# Nanobody interface on ribosome-binding factor A

Target, ribosome-binding factor A from Bacteria (possibly one domain of it): MAAKKSSTPNRGFKVADQIQRDLTELIRELKDPRIGMVTLQAVEVTPDYAHAKVFFSVLVGDADATQDALNQAAGFLRNGLFKRLHIHTVPTLHFMFDRTTERASDMNALIARAVASRSKDDDEA

Binder, the starting nanobody (VHH): QVQLQESGGGLVQPGGSLRLSCAASGSSFSDYELGWYRQPPGKQREWVATITPGGDPFYADSVKGRFAISRDNAKNTVYLQMNDLKPEDTAVYYCNAYNPYGGSWGQGTQVTVSS

Co-folded model of the target and the binder:
């Protein structure tokens, strides 16, 4: 809610916010070792409520492995949402690593290397 | 961990039927949530149906009334009965199994609905 303030009632915002809260708890209950330390950044539900894109960041762990594992878990997590939301239709879940955070980190690293005058031959990314 | 193998795909005319099977190897089949997803040509994989360990089925709106998911824990197998098939059902169908400790996808089986 703090990140999204709306003076007009909107079913999409209510559903997306509830999904984000419930998914946070459901993911924390998973013991899948491929899933790193995940923070959900945003949930975007399509206008027809058929799909939800769930953007996440990873503090510790491999982002690609985490994304694959979360998408393998999507049906399980969707069913968990269904039990919690008590609605007729829960959107399918599509987990997407938040590339905006990754790009910011890459830019900071590039700036640091440029300052050191040692740029491209040593780059990790 | 759990290994999954789909079968039963093929070419069928519109209005026809197919039954997909997914055999699981490994322990604890009865603890898994099982599901079917599909990937239409050029599109992202989409959810089709899920069945809980307790046997409660759930379906995407696009397949309700035409598809039926079931599980046989004695045979470690989940099924998808697909009736009244339409060209838009053409896709690679994937079996999925997941519980809190992890899961897997099958390799996929092609279903083509065409005249």

Residue numbers run sequentially along each chain, so the nanobody numbers do not follow an antibody scheme. Ribosome-binding factor A helps the small ribosomal subunit mature. Structures and binding effects on this page are all computed, not measured, and whether any of these designs really binds is unknown.

## The site

The nanobody sits on two neighbouring parts of the target. One is a loop, Leu30 to Ile35, which carries the charged residues Lys31, Asp32 and Arg34. The other is helical, from Asp68 to Asn79, and includes Gln72, Ala73, Gly75 and Phe76. Thr92, on a strand, lies at the edge. The patch is mixed: an exposed aromatic ring and small residues on the helix, charges on the loop.

In the starting model, CDR3 of the binder does most of the work. Its Tyr98 lies against target residues Leu30, Asp32, Gln72, Ala73 and Phe76 and hydrogen-bonds to Asp32. Binder Pro100 pairs backbone to backbone with Lys31 and Asp32 and also touches Phe76. Binder Tyr101 rests on Lys31, and the side chain of binder Asn96 hydrogen-bonds to the backbone of Gln72. From CDR1, binder Glu33 contacts Phe76 and Asn79, with a hydrogen bond to Asn79. From CDR2, binder Phe58 lies against Asn79 and Phe82. Framework residues Tyr37, Trp47 and Trp105 fill in around the helix and Thr92.

Each round below is compared with the running best, which at first is the starting design.

## CDR3 across the loop and helix, with the CDR2 edge

Round 1 is in CDR3. Here is the computed call for p.Asn99Ser: binding is flat. Binder Asn99 only grazes Phe76 of the target, and serine does the same. Swapping one small polar side chain for another at the margin probably leaves little to gain or lose. The running best stays as it is.

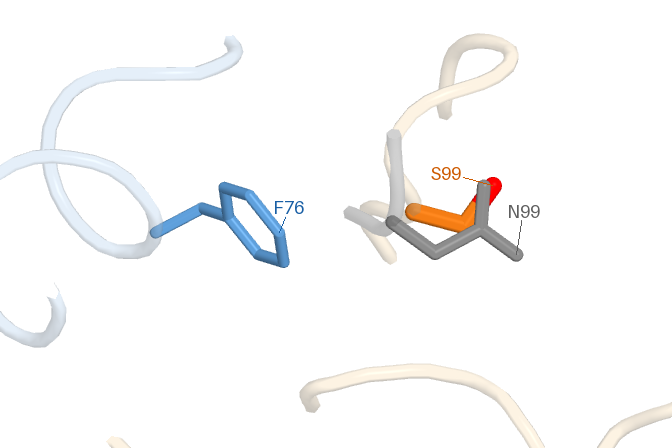
Close-up of p.Asn99Ser near target Phe76, with the old side chain in gray, the new one in orange and the target in blue. Dashes in these pictures mark polar contacts in a single prediction; the text counts only contacts that most of the models share.

Round 2 moves along the same loop. Incorporating p.Gly103Asp is predicted to reduce affinity by a large margin. Binder Gly103 makes only slight contact with Arg34 and Gln72, and the model finds no dependable placement for the aspartate variant. A negative charge near Arg34 might look attractive, yet it brings no predicted benefit. A likely reason is that glycine's lack of a side chain matters here. The substitution is dropped.

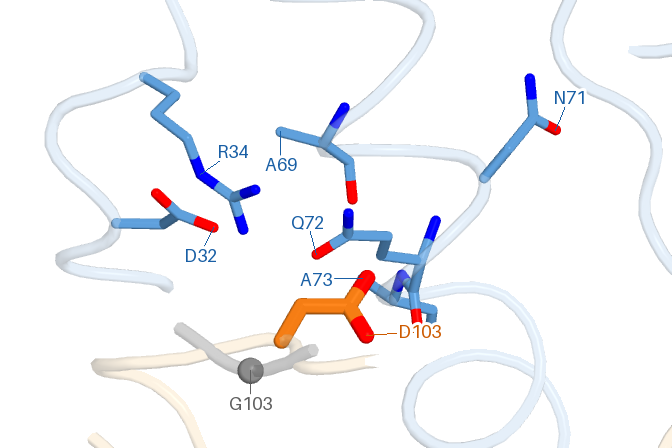
Close-up of p.Gly103Asp laid onto the earlier design's pose, with target residues Asp32, Arg34, Ala69, Asn71, Gln72 and Ala73.

Round 3 pairs two CDR3 positions. Predicted outcome of p.Tyr98Leu + p.Gly103Glu: strongly destabilizes the complex with the target. Binder Tyr98 starts with its broad contact across the loop and helix and its hydrogen bond to Asp32, while Gly103 starts with its light touch on Arg34 and Gln72. Leucine is greasy but cannot make the tyrosine's hydrogen bond, which may contribute to the loss. The pair does not show how much each substitution costs, and the modelled pose is too uncertain to help. The running best is unchanged.

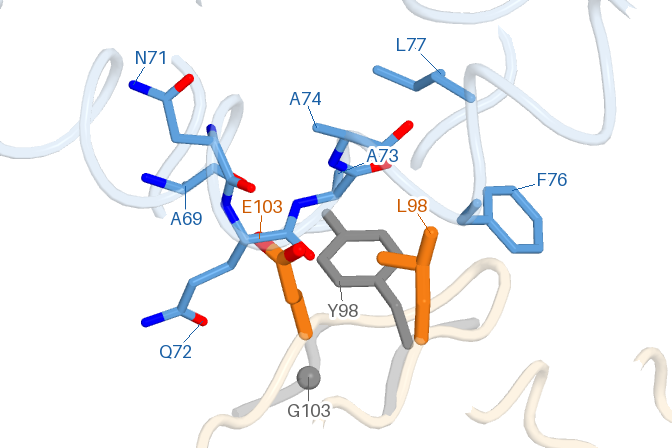
Close-up of p.Tyr98Leu + p.Gly103Glu laid onto the earlier design's pose, with target residues Ala69, Asn71, Gln72, Ala73, Ala74, Phe76 and Leu77.

Round 4 joins CDR2 to CDR3. Here is the computed call for p.Phe58Tyr + p.Gly103Thr: binding is far down. Binder Phe58 lies against Asn79 and Phe82 in the running best, and Gly103 sits lightly by Arg34 and Gln72. Tyrosine keeps the aromatic ring and adds only a hydroxyl, so the added side chain at position 103 is the more obvious suspect, though this round cannot separate the two. No reliable new contacts are available. Neither substitution is kept.

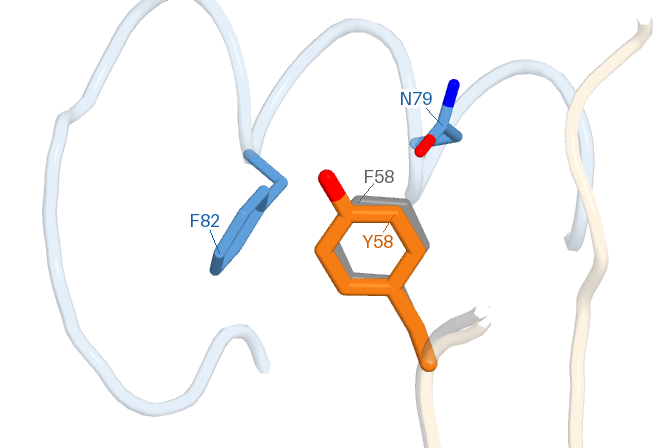
Close-up of p.Phe58Tyr laid onto the earlier design's pose, with target residues Asn79 and Phe82.

Round 5 returns to the central tyrosine of CDR3. Incorporating p.Tyr98Trp is predicted to reduce affinity greatly. Tyrosine 98 combines ring contact over Leu30, Asp32, Gln72, Ala73 and Phe76 with a hydrogen bond to Asp32. Tryptophan is also aromatic, but it is larger, and the extra bulk may not fit between loop and helix. An aromatic ring alone is evidently not enough in the prediction, which gives no trustworthy pose for the variant. Tyr98 remains.

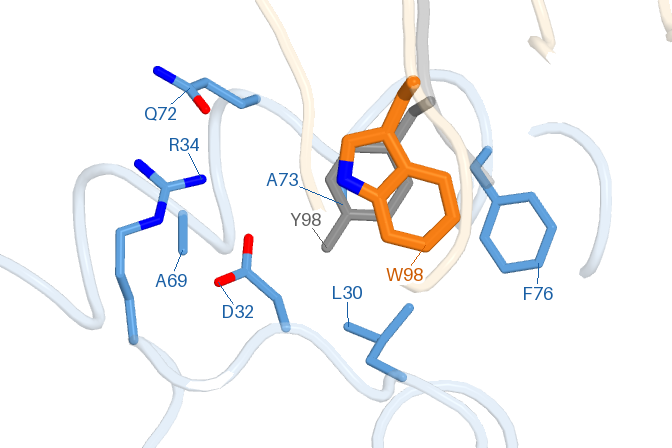
Close-up of p.Tyr98Trp, with target residues Leu30, Asp32, Arg34, Ala69, Gln72, Ala73 and Phe76.

Round 6 tests the CDR3 glycine with threonine alone. Predicted outcome of p.Gly103Thr: strongly destabilizes the complex with the target. The glycine's contacts with Arg34 and Gln72 are slight, so lost contact hardly explains so large a drop. As with aspartate, the simplest inference is that a side chain is poorly tolerated here, whether charged or not. It also means that threonine by itself could account for the loss in round 4, leaving p.Phe58Tyr unjudged. Gly103 stays.

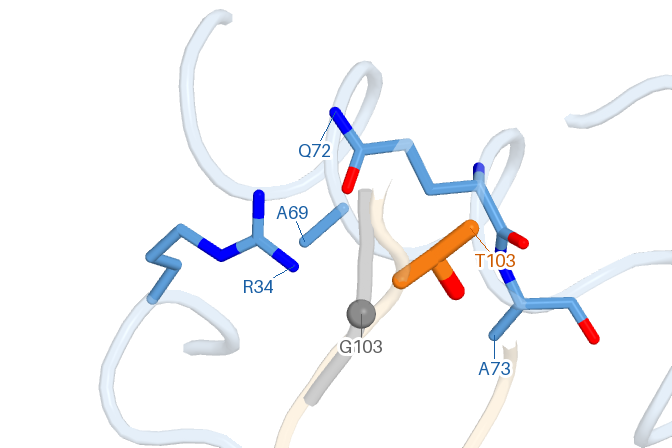
Close-up of p.Gly103Thr laid onto the earlier design's pose, with target residues Arg34, Ala69, Gln72 and Ala73.

Round 7 puts a small polar residue at the CDR3 centre. Here is the computed call for p.Tyr98Asn: binding is far down. Asparagine can hydrogen-bond, but it is much smaller than tyrosine and has no ring to cover Ala73 and Phe76. That loss of surface is a reasonable explanation, although the variant's own position is not predicted with confidence. The running best carries on with Tyr98.

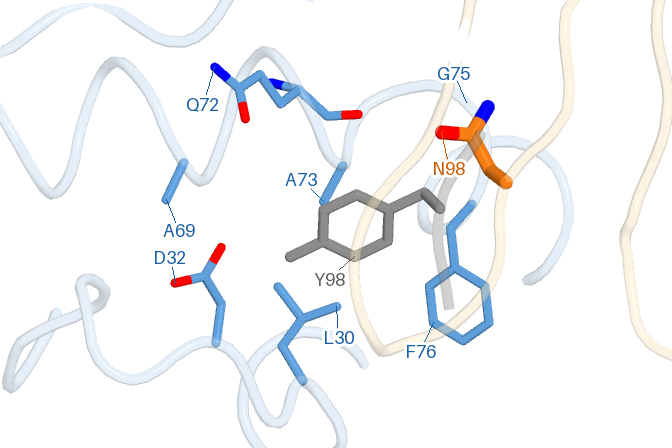
Close-up of p.Tyr98Asn, with target residues Leu30, Asp32, Ala69, Gln72, Ala73, Gly75 and Phe76.

Round 8 turns to the CDR3 residue over the target's lysine. Incorporating p.Tyr101Ala is predicted to reduce affinity, a plain loss rather than a large one. Binder Tyr101 lies against Lys31, and an aromatic ring can sit favourably beside a positive charge. Alanine is too small to offer the same cover, which probably accounts for the drop, though its modelled contacts are unclear. The substitution is not carried forward.

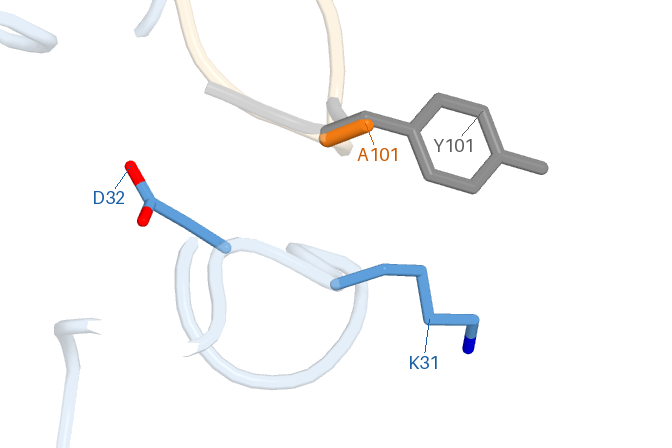
Close-up of p.Tyr101Ala, with target residues Lys31 and Asp32.

Round 9 places a positive charge at the CDR3 centre. Predicted outcome of p.Tyr98Lys: strongly destabilizes the complex with the target. Lysine could in principle attract Asp32, but it gives up the aromatic surface that tyrosine lays over Ala73 and Phe76. The inference is that opposite charge does not make up for the missing ring. No settled pose emerges to test that idea. Tyr98 is retained.

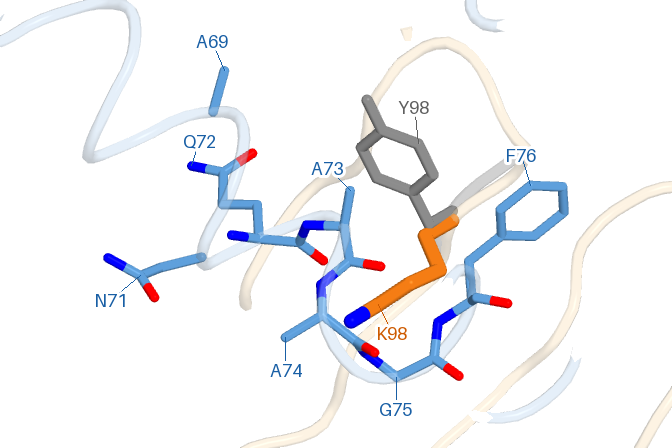
Close-up of p.Tyr98Lys laid onto the earlier design's pose, with target residues Ala69, Asn71, Gln72, Ala73, Ala74, Gly75 and Phe76.

## CDR2 edge and the CDR3 backbone pairing

Round 10 changes one residue in each loop. Here is the computed call for p.Phe58Thr + p.Pro100Arg: binding is up. In CDR2, threonine loses the contact with Phe82 and only brushes Asn79. In CDR3, Arg100 keeps the backbone pairing with Lys31 and Asp32 and the contact with Phe76, and its longer side chain also reaches Leu30 and Lys31. Binder Trp47 loses its contact with Thr92.

The added reach of the arginine may outweigh the lost contacts, despite sitting close to Lys31, which has the same charge. The two substitutions are never separated, so the gain belongs to the pair. Both are carried forward, and the running best now has Thr58 and Arg100.

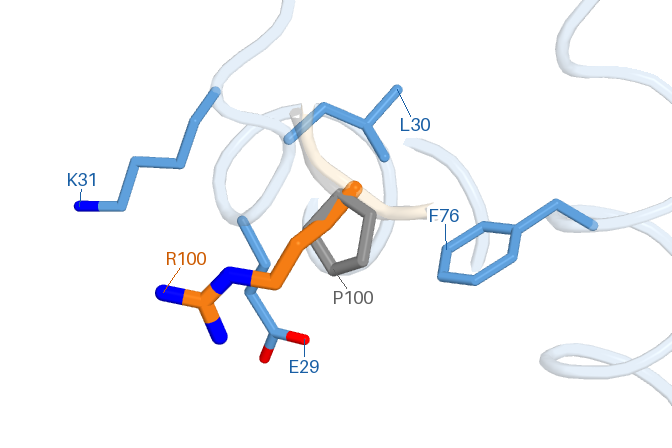
Close-up of p.Pro100Arg, with target residues Glu29, Leu30, Lys31 and Phe76.

## CDR1 over the helix

Round 11 is a single change in CDR1. Incorporating p.Glu33Met is predicted to boost affinity, again by a plain margin. Glutamate 33 touches Phe76 and Asn79 and hydrogen-bonds to Asn79. Methionine gives up that bond but lies against Gly75, Phe76 and Asn79. A nonpolar side chain probably suits the ring of Phe76 better than a charged one.

Other contacts shift as well. Binder Trp47 regains Thr92, and the backbone of binder Ser104 gains a hydrogen bond to Gln72. Binder Tyr37 loses its hydrogen bond to the backbone of Gly75, and Arg100 no longer contacts Leu30. Met33 is carried forward alongside Thr58 and Arg100.

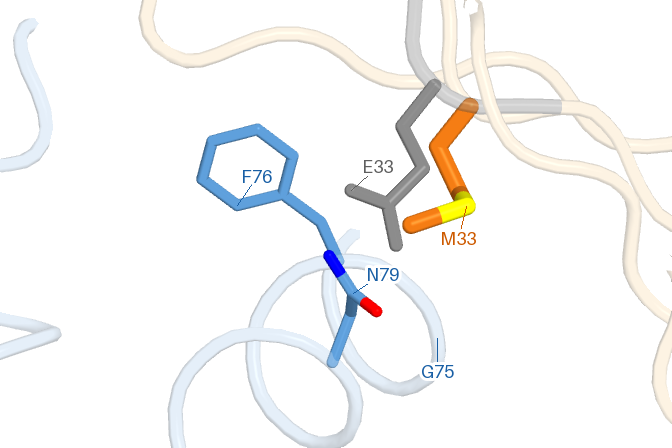
Close-up of p.Glu33Met, with target residues Gly75, Phe76 and Asn79.

## CDR3 against the new CDR1

Round 12 revisits the CDR3 residue facing Lys31. Predicted outcome of p.Tyr101Gly: strongly destabilizes the complex with the target. Glycine removes the whole side chain that covers Lys31. It is also more flexible than alanine, which may help explain why this loss is larger than the one in round 8, though the two were tested in different backgrounds. The variant's placement is not dependable. Tyr101 stays.

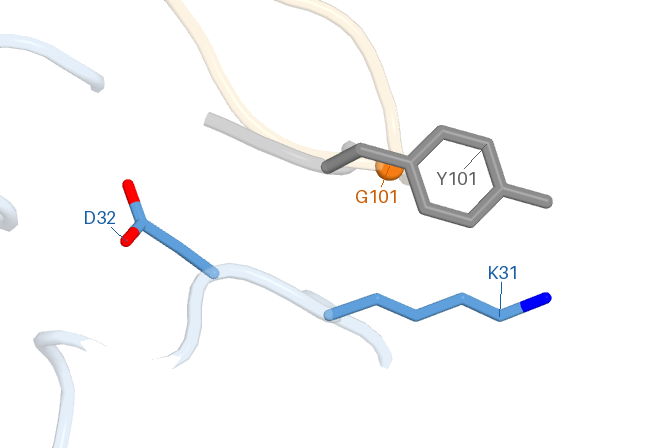
Close-up of p.Tyr101Gly, with target residues Lys31 and Asp32.

Round 13 combines CDR1 with CDR3. Here is the computed call for p.Met33Ser + p.Gly102Asn: binding is far down. Met33 covers Gly75, Phe76 and Asn79, while binder Gly102 sits lightly beside Asp32 and Arg34. Serine is small and polar, so it would be expected to cover Phe76 less well, but the asparagine at 102 could be equally to blame. The prediction offers no firm contacts to decide between them. The running best is unchanged.

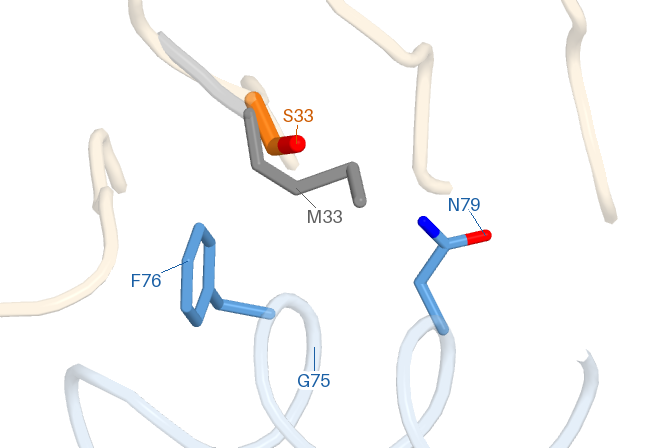
Close-up of p.Met33Ser laid onto the earlier design's pose, with target residues Gly75, Phe76 and Asn79.

Round 14 alters two CDR3 residues that face the helix. Incorporating p.Asn96Leu + p.Tyr98Lys is predicted to reduce affinity severely. Asn96 hydrogen-bonds through its side chain to the backbone of Gln72, which leucine cannot do. Tyr98, now in contact with Asp32, Gln72, Ala73 and Phe76, still hydrogen-bonds to Asp32. Lysine at 98 already fails alone in the earlier background, so the cost of p.Asn96Leu remains open. Both are dropped.

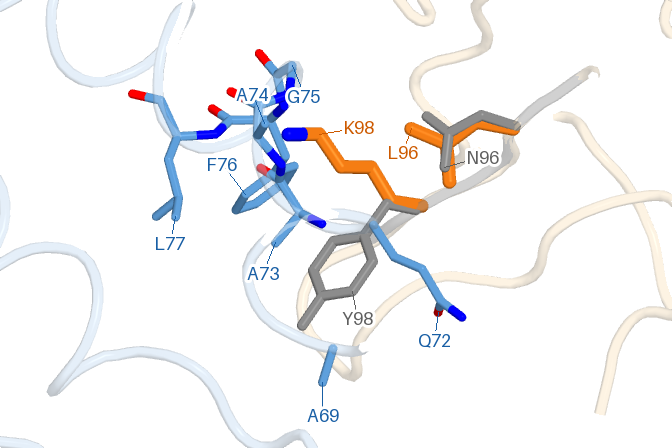
Close-up of p.Asn96Leu + p.Tyr98Lys laid onto the earlier design's pose, with target residues Ala69, Gln72, Ala73, Ala74, Gly75, Phe76 and Leu77.

Round 15 stays at the CDR3 centre. Predicted outcome of p.Tyr98Gln: strongly destabilizes the complex with the target. Glutamine is polar and longer than asparagine, but it too lacks the ring that rests on Ala73 and Phe76. Hydrogen-bonding ability without aromatic surface again seems insufficient, although the model cannot place the variant firmly. Tyr98 is kept.

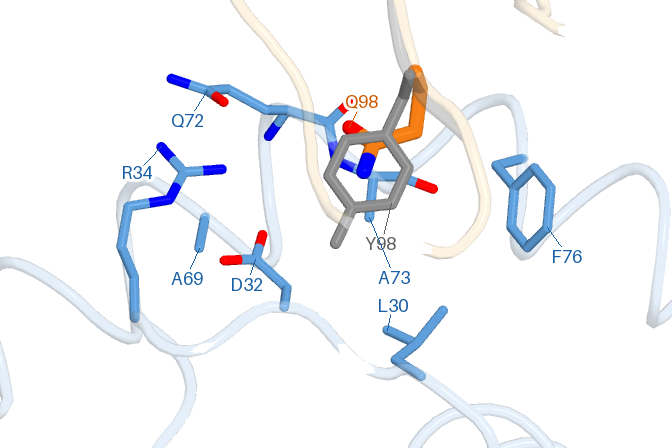
Close-up of p.Tyr98Gln laid onto the earlier design's pose, with target residues Leu30, Asp32, Arg34, Ala69, Gln72, Ala73 and Phe76.

## CDR1 and CDR2 side by side

Round 16 introduces two aromatic residues. Here is the computed call for p.Met33Phe + p.Thr58Phe: binding is far down. Met33 lies over Gly75, Phe76 and Asn79, and Thr58 now only skims Arg78. Two bulky rings may crowd this part of the interface. Position 58 held phenylalanine in the starting design, so that residue is not impossible there, but its effect beside Met33 or Phe33 is not isolated. The pose is too uncertain to say more. Met33 and Thr58 remain.

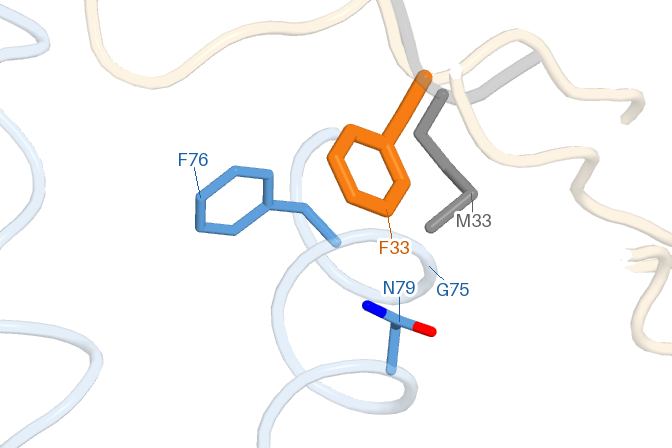
Close-up of p.Met33Phe, with target residues Gly75, Phe76 and Asn79.

## The CDR3 turn

Round 17 changes both ends of the turn. Incorporating p.Arg100Ser + p.Ser104Arg is predicted to reduce affinity, plainly but not drastically. Serine 100 keeps its contact with Phe76 and its backbone pairing with Lys31, but loses the pairing with Asp32. Arg104 keeps the backbone hydrogen bond to Gln72. The lost pairing may explain part of the drop, though the two substitutions cannot be scored apart. The running best keeps Arg100 and Ser104.

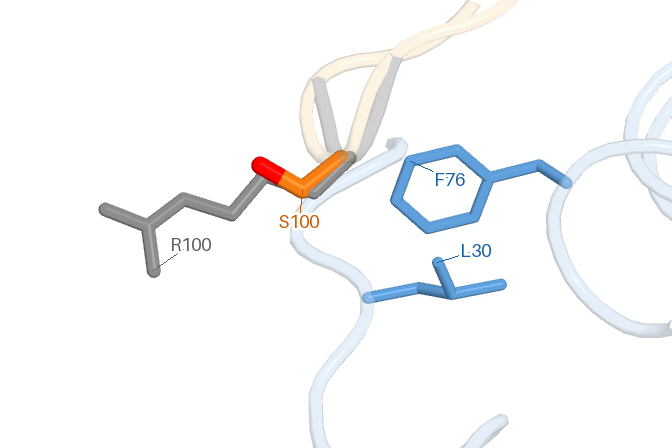
Close-up of p.Arg100Ser, with target residues Leu30 and Phe76.

Round 18 also works within this turn. Predicted outcome of p.Arg100Pro + p.Gly102Phe: strongly destabilizes the complex with the target. Arg100 holds the backbone pairing with Lys31 and Asp32 and touches Phe76, and Gly102 sits lightly by Asp32 and Arg34. Proline at 100 was workable in the starting design, so the large phenylalanine at 102 is a plausible cause, but no round tests it alone. No reliable contacts are predicted for the pair, and neither change is adopted.

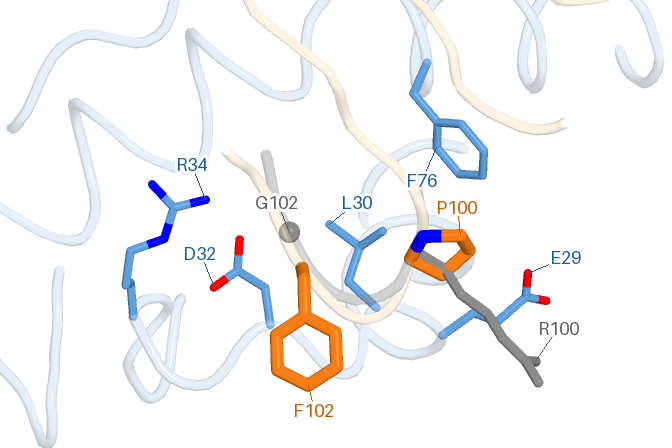
Close-up of p.Arg100Pro + p.Gly102Phe, with target residues Glu29, Leu30, Asp32, Arg34 and Phe76.

## The final interface

The overall best is the design reached in round 11. It carries p.Glu33Met + p.Phe58Thr + p.Pro100Arg and is predicted to bind far better than the starting design. Its interface is modelled with moderate confidence.

Final nanobody: QVQLQESGGGLVQPGGSLRLSCAASGSSFSDYMLGWYRQPPGKQREWVATITPGGDPTYADSVKGRFAISRDNAKNTVYLQMNDLKPEDTAVYYCNAYNRYGGSWGQGTQVTVSS

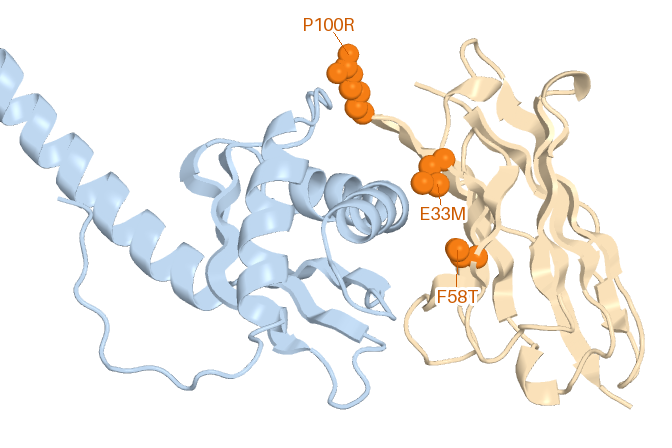
The whole final complex, with the target in pale blue, the binder in pale orange and the side chains that differ from the start as orange spheres.

## What this target wants from a binder

The predictions favor a tyrosine at binder position 98 above all. It offers both a ring for Ala73 and Phe76 and a hydrogen bond to Asp32. Tryptophan, asparagine, lysine and glutamine each fail there alone, and leucine fails in a pair. Neither an aromatic ring nor a polar group is enough by itself.

Position 101 favors an aromatic side chain over Lys31, since both alanine and glycine lose ground. Position 103 favors glycine: aspartate and threonine each cost a great deal alone, and glutamate fails in a pair. Gly102 is best left alone too, but more tentatively, because its replacements were only tried alongside other changes.

At position 33, facing Gly75, Phe76 and Asn79, the predictions favor nonpolar methionine over charged glutamate. Serine and phenylalanine there appear only in losing pairs, so they are doubtful rather than excluded. At position 100, the backbone pairing with Lys31 and Asp32 looks worth preserving. Arginine is the favored side chain, but its gain arrived together with threonine at 58, and the share of each is unknown.

Asn96 is worth keeping for its side-chain hydrogen bond to the backbone of Gln72, although its replacement was never tested alone. Asn99 sits at the margin and accepts serine without a predicted change. Overall, the predictions favor aromatic and nonpolar cover over the helix around Phe76, a tyrosine that also reaches Asp32, and a compact, glycine-containing turn beside Arg34. They warn against adding bulk to that turn, or trading the central tyrosine for charge or polarity alone.